# Mutating a nanobody against a HicB-like antitoxin protein

The target is a HicB-like antitoxin of toxin-antitoxin system domain-containing protein from Cytophagales.

Target sequence: MHEMKSRNYKVHITKQEDGGYMANIPSLQHCFSFGETIEEAIEHVKEALEGVLMVMEEKGLPIPDDNDVIEASITISESSSKNRLSNLVSA

Starting nanobody, numbered sequentially along the chain: QVQLQESGGGLVQAGGSLRLSCAVSGSISTFLFMDWYRQAPGKQRELVASLLGDGSTYYADSVKGRFTITRDNAKNTVYLQMNSLKPEDTAVYYCHAVRLSPSSLTRLEQYWGQGTQVTVSS

Every structure and binding outcome here comes from computation rather than measurement.

## CDR3 and the CDR2 flank

The first mutant, R107Q in CDR3, is a better predicted binder than the starting design. The arginine has no consistent partner on the target, whereas the glutamine hydrogen bonds to E47 on the target's helix. An arginine near a glutamate looks attractive on paper, but the shorter, neutral amide appears to fit this geometry better. This mutant becomes the template, the design on which further mutations are made and against which they are judged.

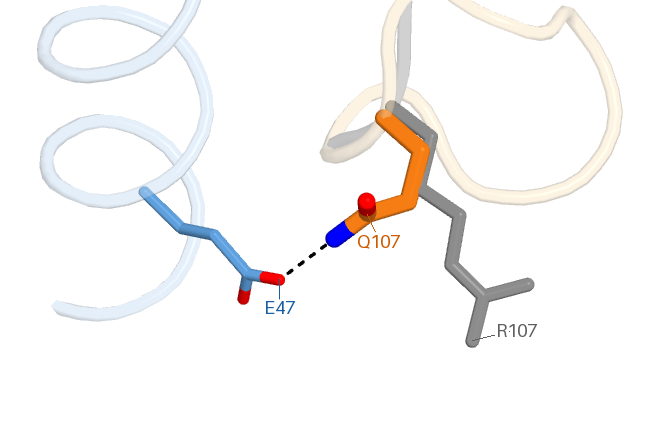
R107Q beside target E47, with the old side chain in gray, the new one in orange and target residues in blue. In every panel, a dashed line is a polar contact in that particular model; only those that persist from model to model count as bonds in the text.

With Y58A in CDR2, computed binding goes down sharply. The tyrosine rests against target L61, in the loop after the helix, and alanine hardly reaches that residue. A methyl group probably leaves bare a hydrophobic surface that the ring covers. The template keeps Y58.

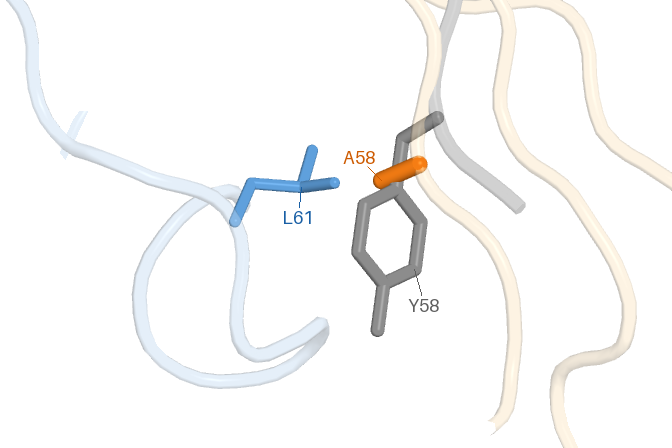
Y58A beside target L61.

L105Y in CDR3 is predicted to be beneficial. Both side chains lie against the target strand at F32, S33 and F34, and the backbone hydrogen bond to S33 persists. Elsewhere, binder L32 gains contact with target C31. Since position 105 keeps the same partners, one plausible reading is that a broad aromatic ring covers the strand better than leucine does. Y105 joins Q107 in the template.

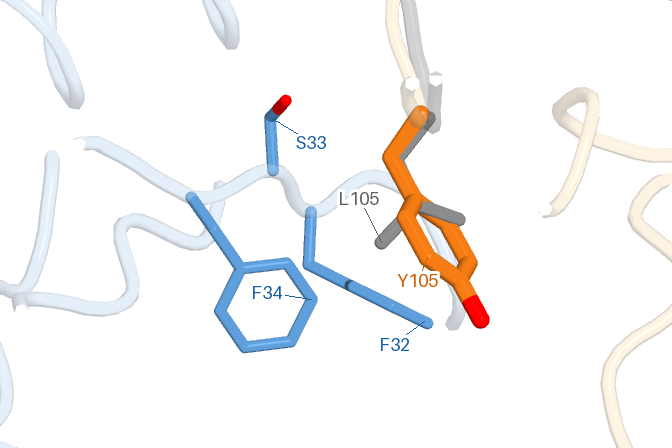
L105Y against target F32, S33 and F34.

## The target helix and the H30 loop

D35E in CDR1 makes the modelled interaction much weaker. The aspartate forms a salt bridge with target K59 at the end of the helix. Glutamate keeps that bridge and also presses against the lysine, but binder F33 and L47 both lose their packing with K59. The extra methylene seems to disturb the arrangement around the lysine, so conserving the charge is not enough. D35 stays.

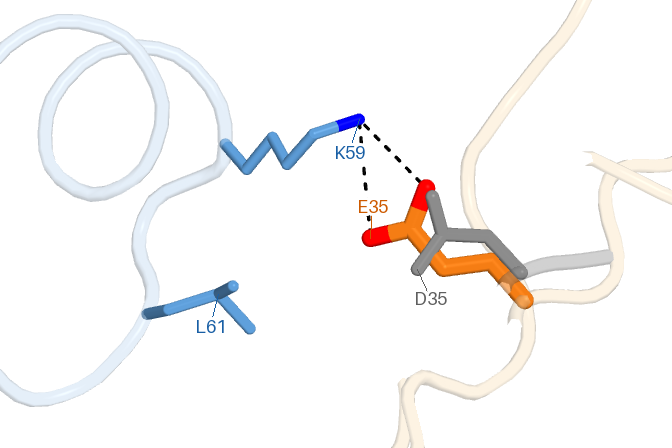
D35E with target K59 and L61.

Combining L32M and D35N in CDR1 with Y58V in CDR2 gives a far poorer predicted binder. In the template, L32 contacts target H30, C31 and V52, D35 pairs with target K59, and Y58 covers target L61 and P62. The mutant cannot be placed reliably on the target, so its contacts are unknown. Losing the charge that pairs with K59 is a reasonable suspect, but the mutations cannot be separated, and none is kept.

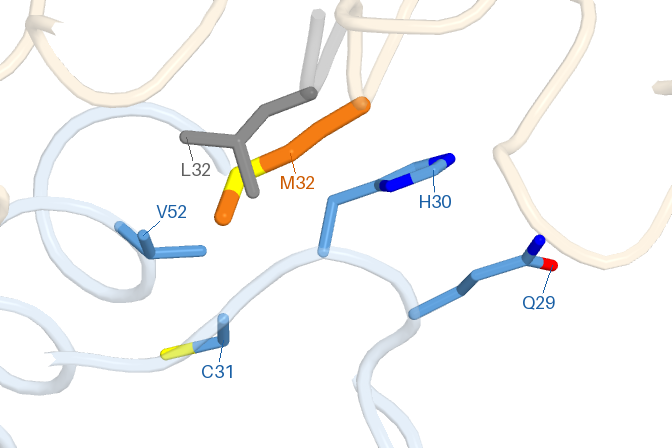
L32M with target Q29, H30, C31 and V52.

F33G in CDR1, together with L100T and T106K in CDR3, is predicted to be strongly deleterious. The template's F33 touches target V52, V55, M56, K59 and L61, its L100 meets target C31 and A48, and its T106 lies against target H44 and E47. Again there is no trustworthy bound structure. Removing a ring, making a leucine site polar and adding a long charged side chain could each contribute. The template is unchanged.

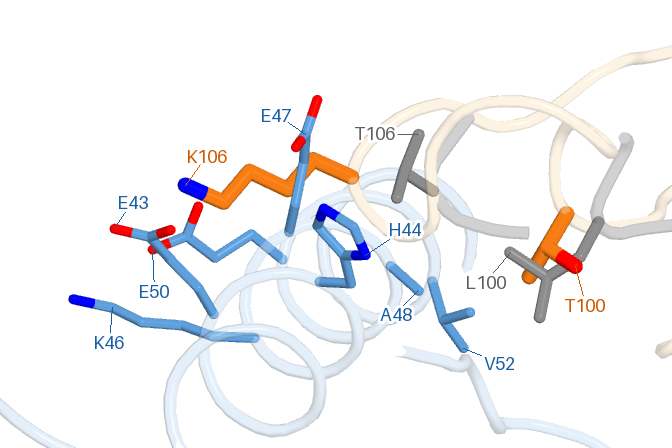
L100T and T106K, with the mutant overlaid on the template's pose, near target H44, E47, A48 and V52.

Computed binding falls steeply with G53E in CDR2. The glycine only brushes target Q29 and H30, while glutamate leans on H30 and hydrogen bonds to both its backbone and its side chain. However, binder L32 loses contact with target C31 and V52. The new polar bonds apparently fail to repay the lost hydrophobic packing, and the glycine is retained.

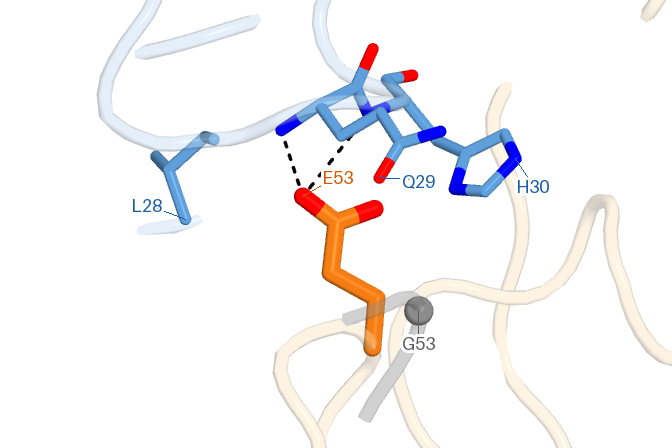
G53E next to target L28, Q29 and H30.

The CDR1 mutant carrying S29D, F31M and F33Y is a much poorer predicted binder. Position 29 keeps its backbone hydrogen bond to target H30, and position 31 still only grazes that histidine. Y33 adds a hydrogen bond to the backbone of target V52 but gives up target L61, which binder S50 now contacts. A hydroxyl in this hydrophobic patch may be costly, as may the new charge at 29, though neither is tested alone. The set is dropped.

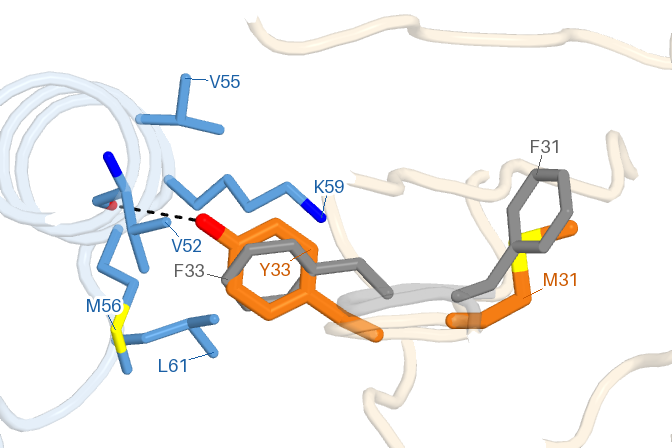
F33Y and F31M, with target V52, V55, M56, K59 and L61.

## Around target L61 and P62

For Y58R, the modelled interaction gets weaker. Arginine still lies against target L61 and P62, presumably using its long aliphatic stem, but binder framework residue L47 loses contact with target K59. A flexible, charged side chain seems an imperfect substitute for a ring on this nonpolar surface, so the tyrosine remains.

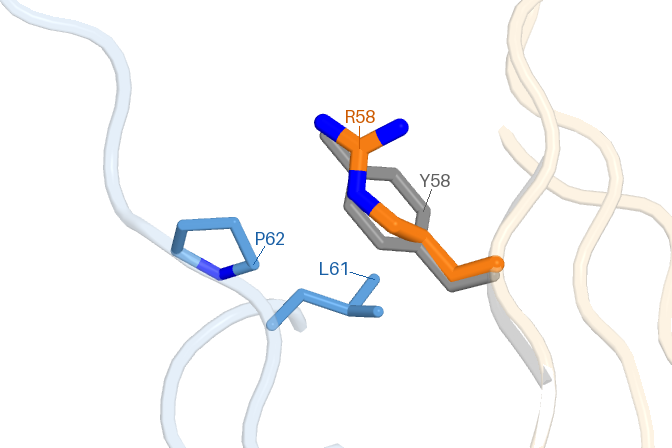
Y58R against target L61 and P62.

Mutating all three CDRs with F31Y, Y58N and Q110N is predicted to be deleterious. Position 31 stays at the fringe of target H30. N58 keeps target L61 but loses P62, and shortening residue 110 removes its faint contact with target V55. Reduced coverage at 58 would agree with the other mutants there, although it cannot be singled out. None of these enters the template.

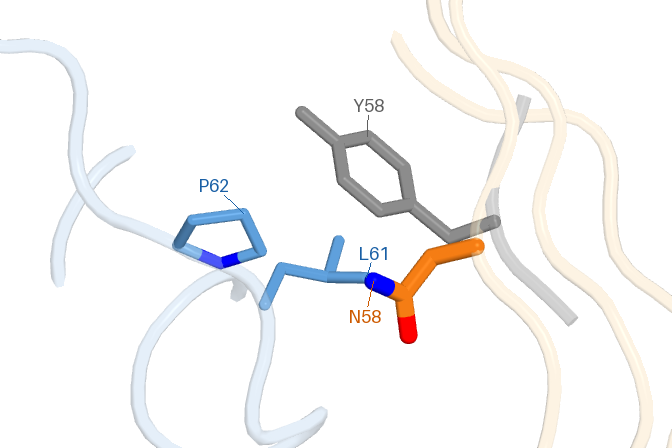
Y58N against target L61 and P62.

Y58I sends computed binding down a long way. Like tyrosine, isoleucine contacts target L61 and P62, while binder L47 again comes off target K59. The contacts do not explain why it fares worse than arginine. Hydrophobicity alone appears insufficient, and the flat shape of the tyrosine may be what matters. Y58 is kept.

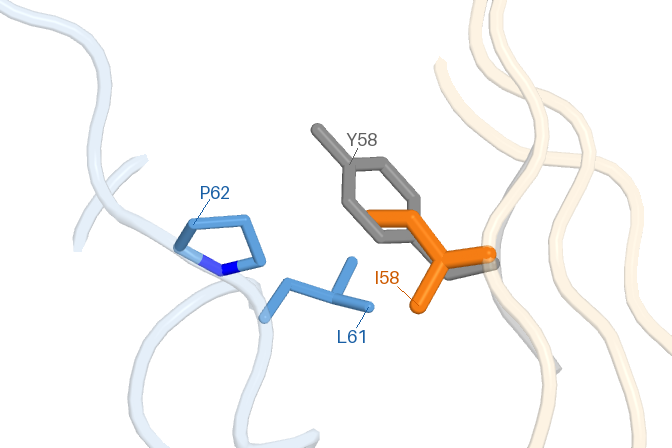
Y58I against target L61 and P62.

## The target strand and the helix face

A mutant with L52V in CDR2 and L100V and Y105L in CDR3 has a far weaker modelled interaction. Position 52 loses its marginal contact with target M56, and V100 reaches target A48 but no longer C31. Back as leucine, residue 105 keeps the backbone bond to target S33 but packs only against F34. Binder L108 also loses target V55. The reversion undoes an earlier gain, and shrinking three side chains together probably loosens the interface further. The template stands.

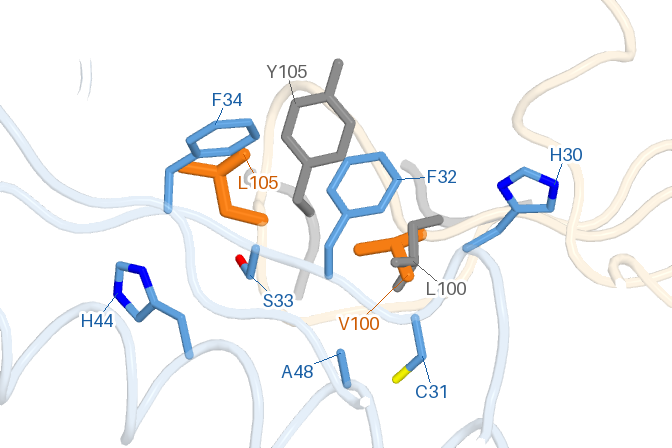
Y105L and L100V near target C31, F32, S33, F34 and A48.

On its own, F33L in CDR1 yields a poorer predicted binder. Leucine holds on to target K59 and L61 but loses V52, V55 and M56, and binder S50 gains contact with L61. This suggests that the reach of phenylalanine is needed to span the helix face and the loop beyond it. F33 stays in place.

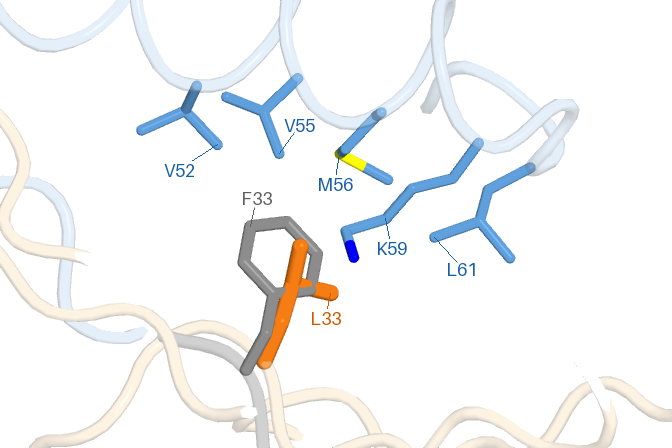
F33L among target V52, V55, M56, K59 and L61.

Computed binding goes down with Q107Y in CDR3. In the current template the glutamine only skims target E47, so its earlier hydrogen bond is not present in every model. Tyrosine gets no better hold on E47, and neighbouring binder residue T106 loses its packing there. The ring may disturb its neighbour while adding little itself, and Q107 is retained.

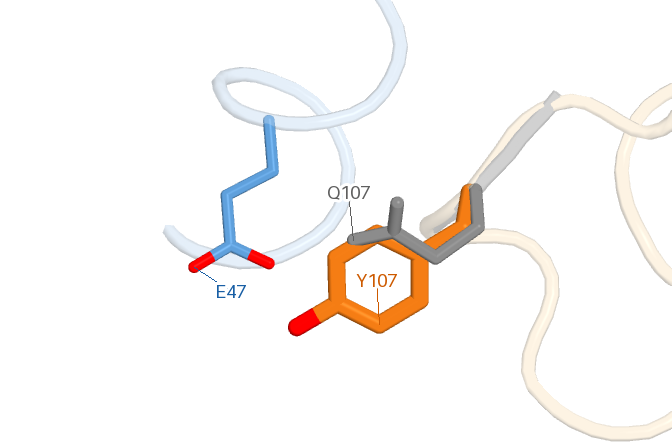
Q107Y beside target E47.

L52M and G53V in CDR2, plus Y105F in CDR3, weaken the modelled interaction. M52 remains peripheral to target M56 and L61, and F105 reproduces the tyrosine's strand contacts. V53 now presses on target Q29 and H30, while binder S29 loses its backbone bond to H30 and binder L32 leaves target C31 and V52. The resemblance to G53E suggests crowding at 53, but a role for the hydroxyl of Y105 cannot be excluded. All three are discarded.

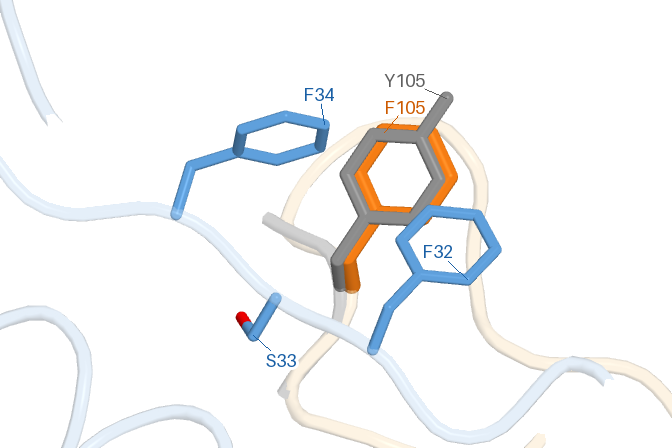
Y105F along target F32, S33 and F34.

## The target loops on either side of the helix

S50Y in CDR2 is predicted to be highly deleterious. Serine scarcely meets target L61, whereas tyrosine covers L61 and P62 and hydrogen bonds to the P62 backbone. Binder L47, D54 and H96 also gain contacts, with target L61, Q29 and K59 respectively. Yet binder F33 loses target V52, V55 and K59. The added bulk seems to shift the pose, trading central packing for less valuable contacts. The template keeps S50.

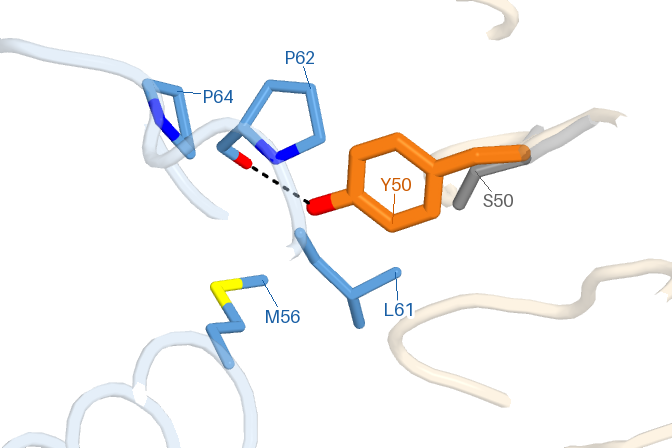
S50Y, with the old binder overlaid on the new pose, near target M56, L61, P62 and P64.

L100F in CDR3 makes a much poorer predicted binder. The ring keeps the leucine's contacts with target C31 and A48 and extends to V52. Meanwhile, binder L32 loses C31 and V52, and binder Y105 loses its backbone bond to target S33. Phenylalanine probably competes with L32 for space and pulls CDR3 away from the strand, so L100 remains.

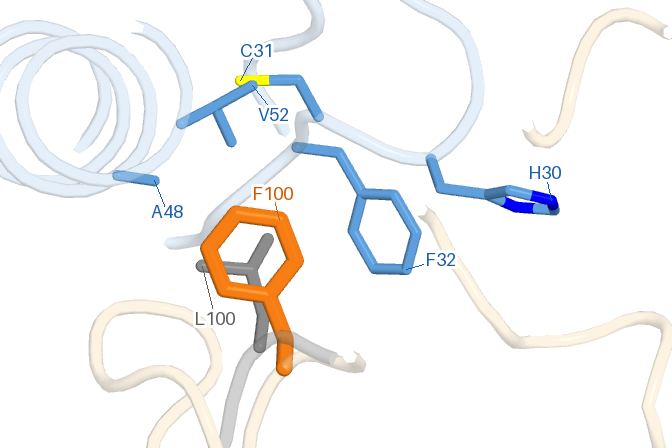
L100F with target H30, C31, F32, A48 and V52.

With S29A, T30L and F31M in CDR1, computed binding goes up. A29 preserves the backbone hydrogen bond to target H30, which evidently does not require the serine hydroxyl. L30 settles against that histidine where threonine makes only glancing contact, and M31 stays as peripheral as the phenylalanine. The added packing at 30 is the most visible explanation, but no mutant isolates it. All three are carried into the template.

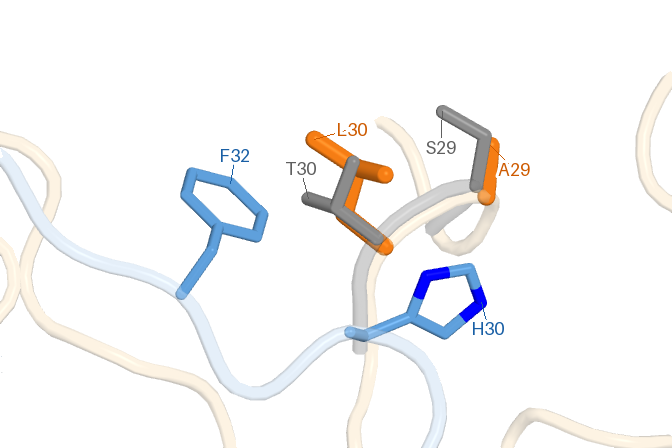
S29A and T30L near target H30 and F32.

## What this target wants from a binder

The best design overall carries S29A, T30L, F31M, L105Y and R107Q. It is a far better predicted binder than the starting nanobody, and its interface is modelled with confidence.

Final sequence: QVQLQESGGGLVQAGGSLRLSCAVSGSIALMLFMDWYRQAPGKQRELVASLLGDGSTYYADSVKGRFTITRDNAKNTVYLQMNSLKPEDTAVYYCHAVRLSPSSYTQLEQYWGQGTQVTVSS

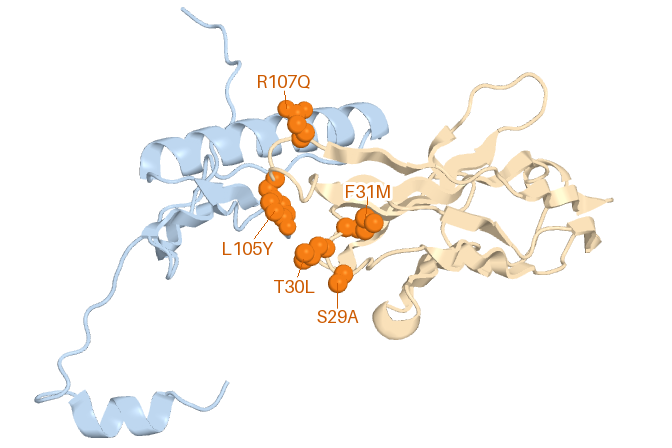
The final complex, with the target in pale blue, the binder in pale orange and the side chains that differ from the start as orange spheres.

The predictions favor a closely fitted hydrophobic centre. Binder F33 spans the target from V52 to L61, and leucines at 32, 100 and 108 cover target C31 and the adjoining helix face. Target K59 is best served by a short acidic partner, binder D35, supported by a hydrogen bond from Y37 and packing from L47. Over target L61 and P62, tyrosine at 58 outperforms every replacement tried.

Around that centre, the models prefer tyrosine to leucine at binder position 105, with its backbone bond to target S33 intact, and glutamine to arginine or tyrosine at 107. Beside target H30 they favor binder A29, L30 and M31 as a set.

They disfavor shrinking binder F33 or Y58, lengthening D35, and adding bulk at 50, 53 or 100. Larger residues at those three sites make new contacts, but each time F33 or L32 loses packing and computed binding falls. Against this target, the predictions favor additions at the rim that leave the central packing intact.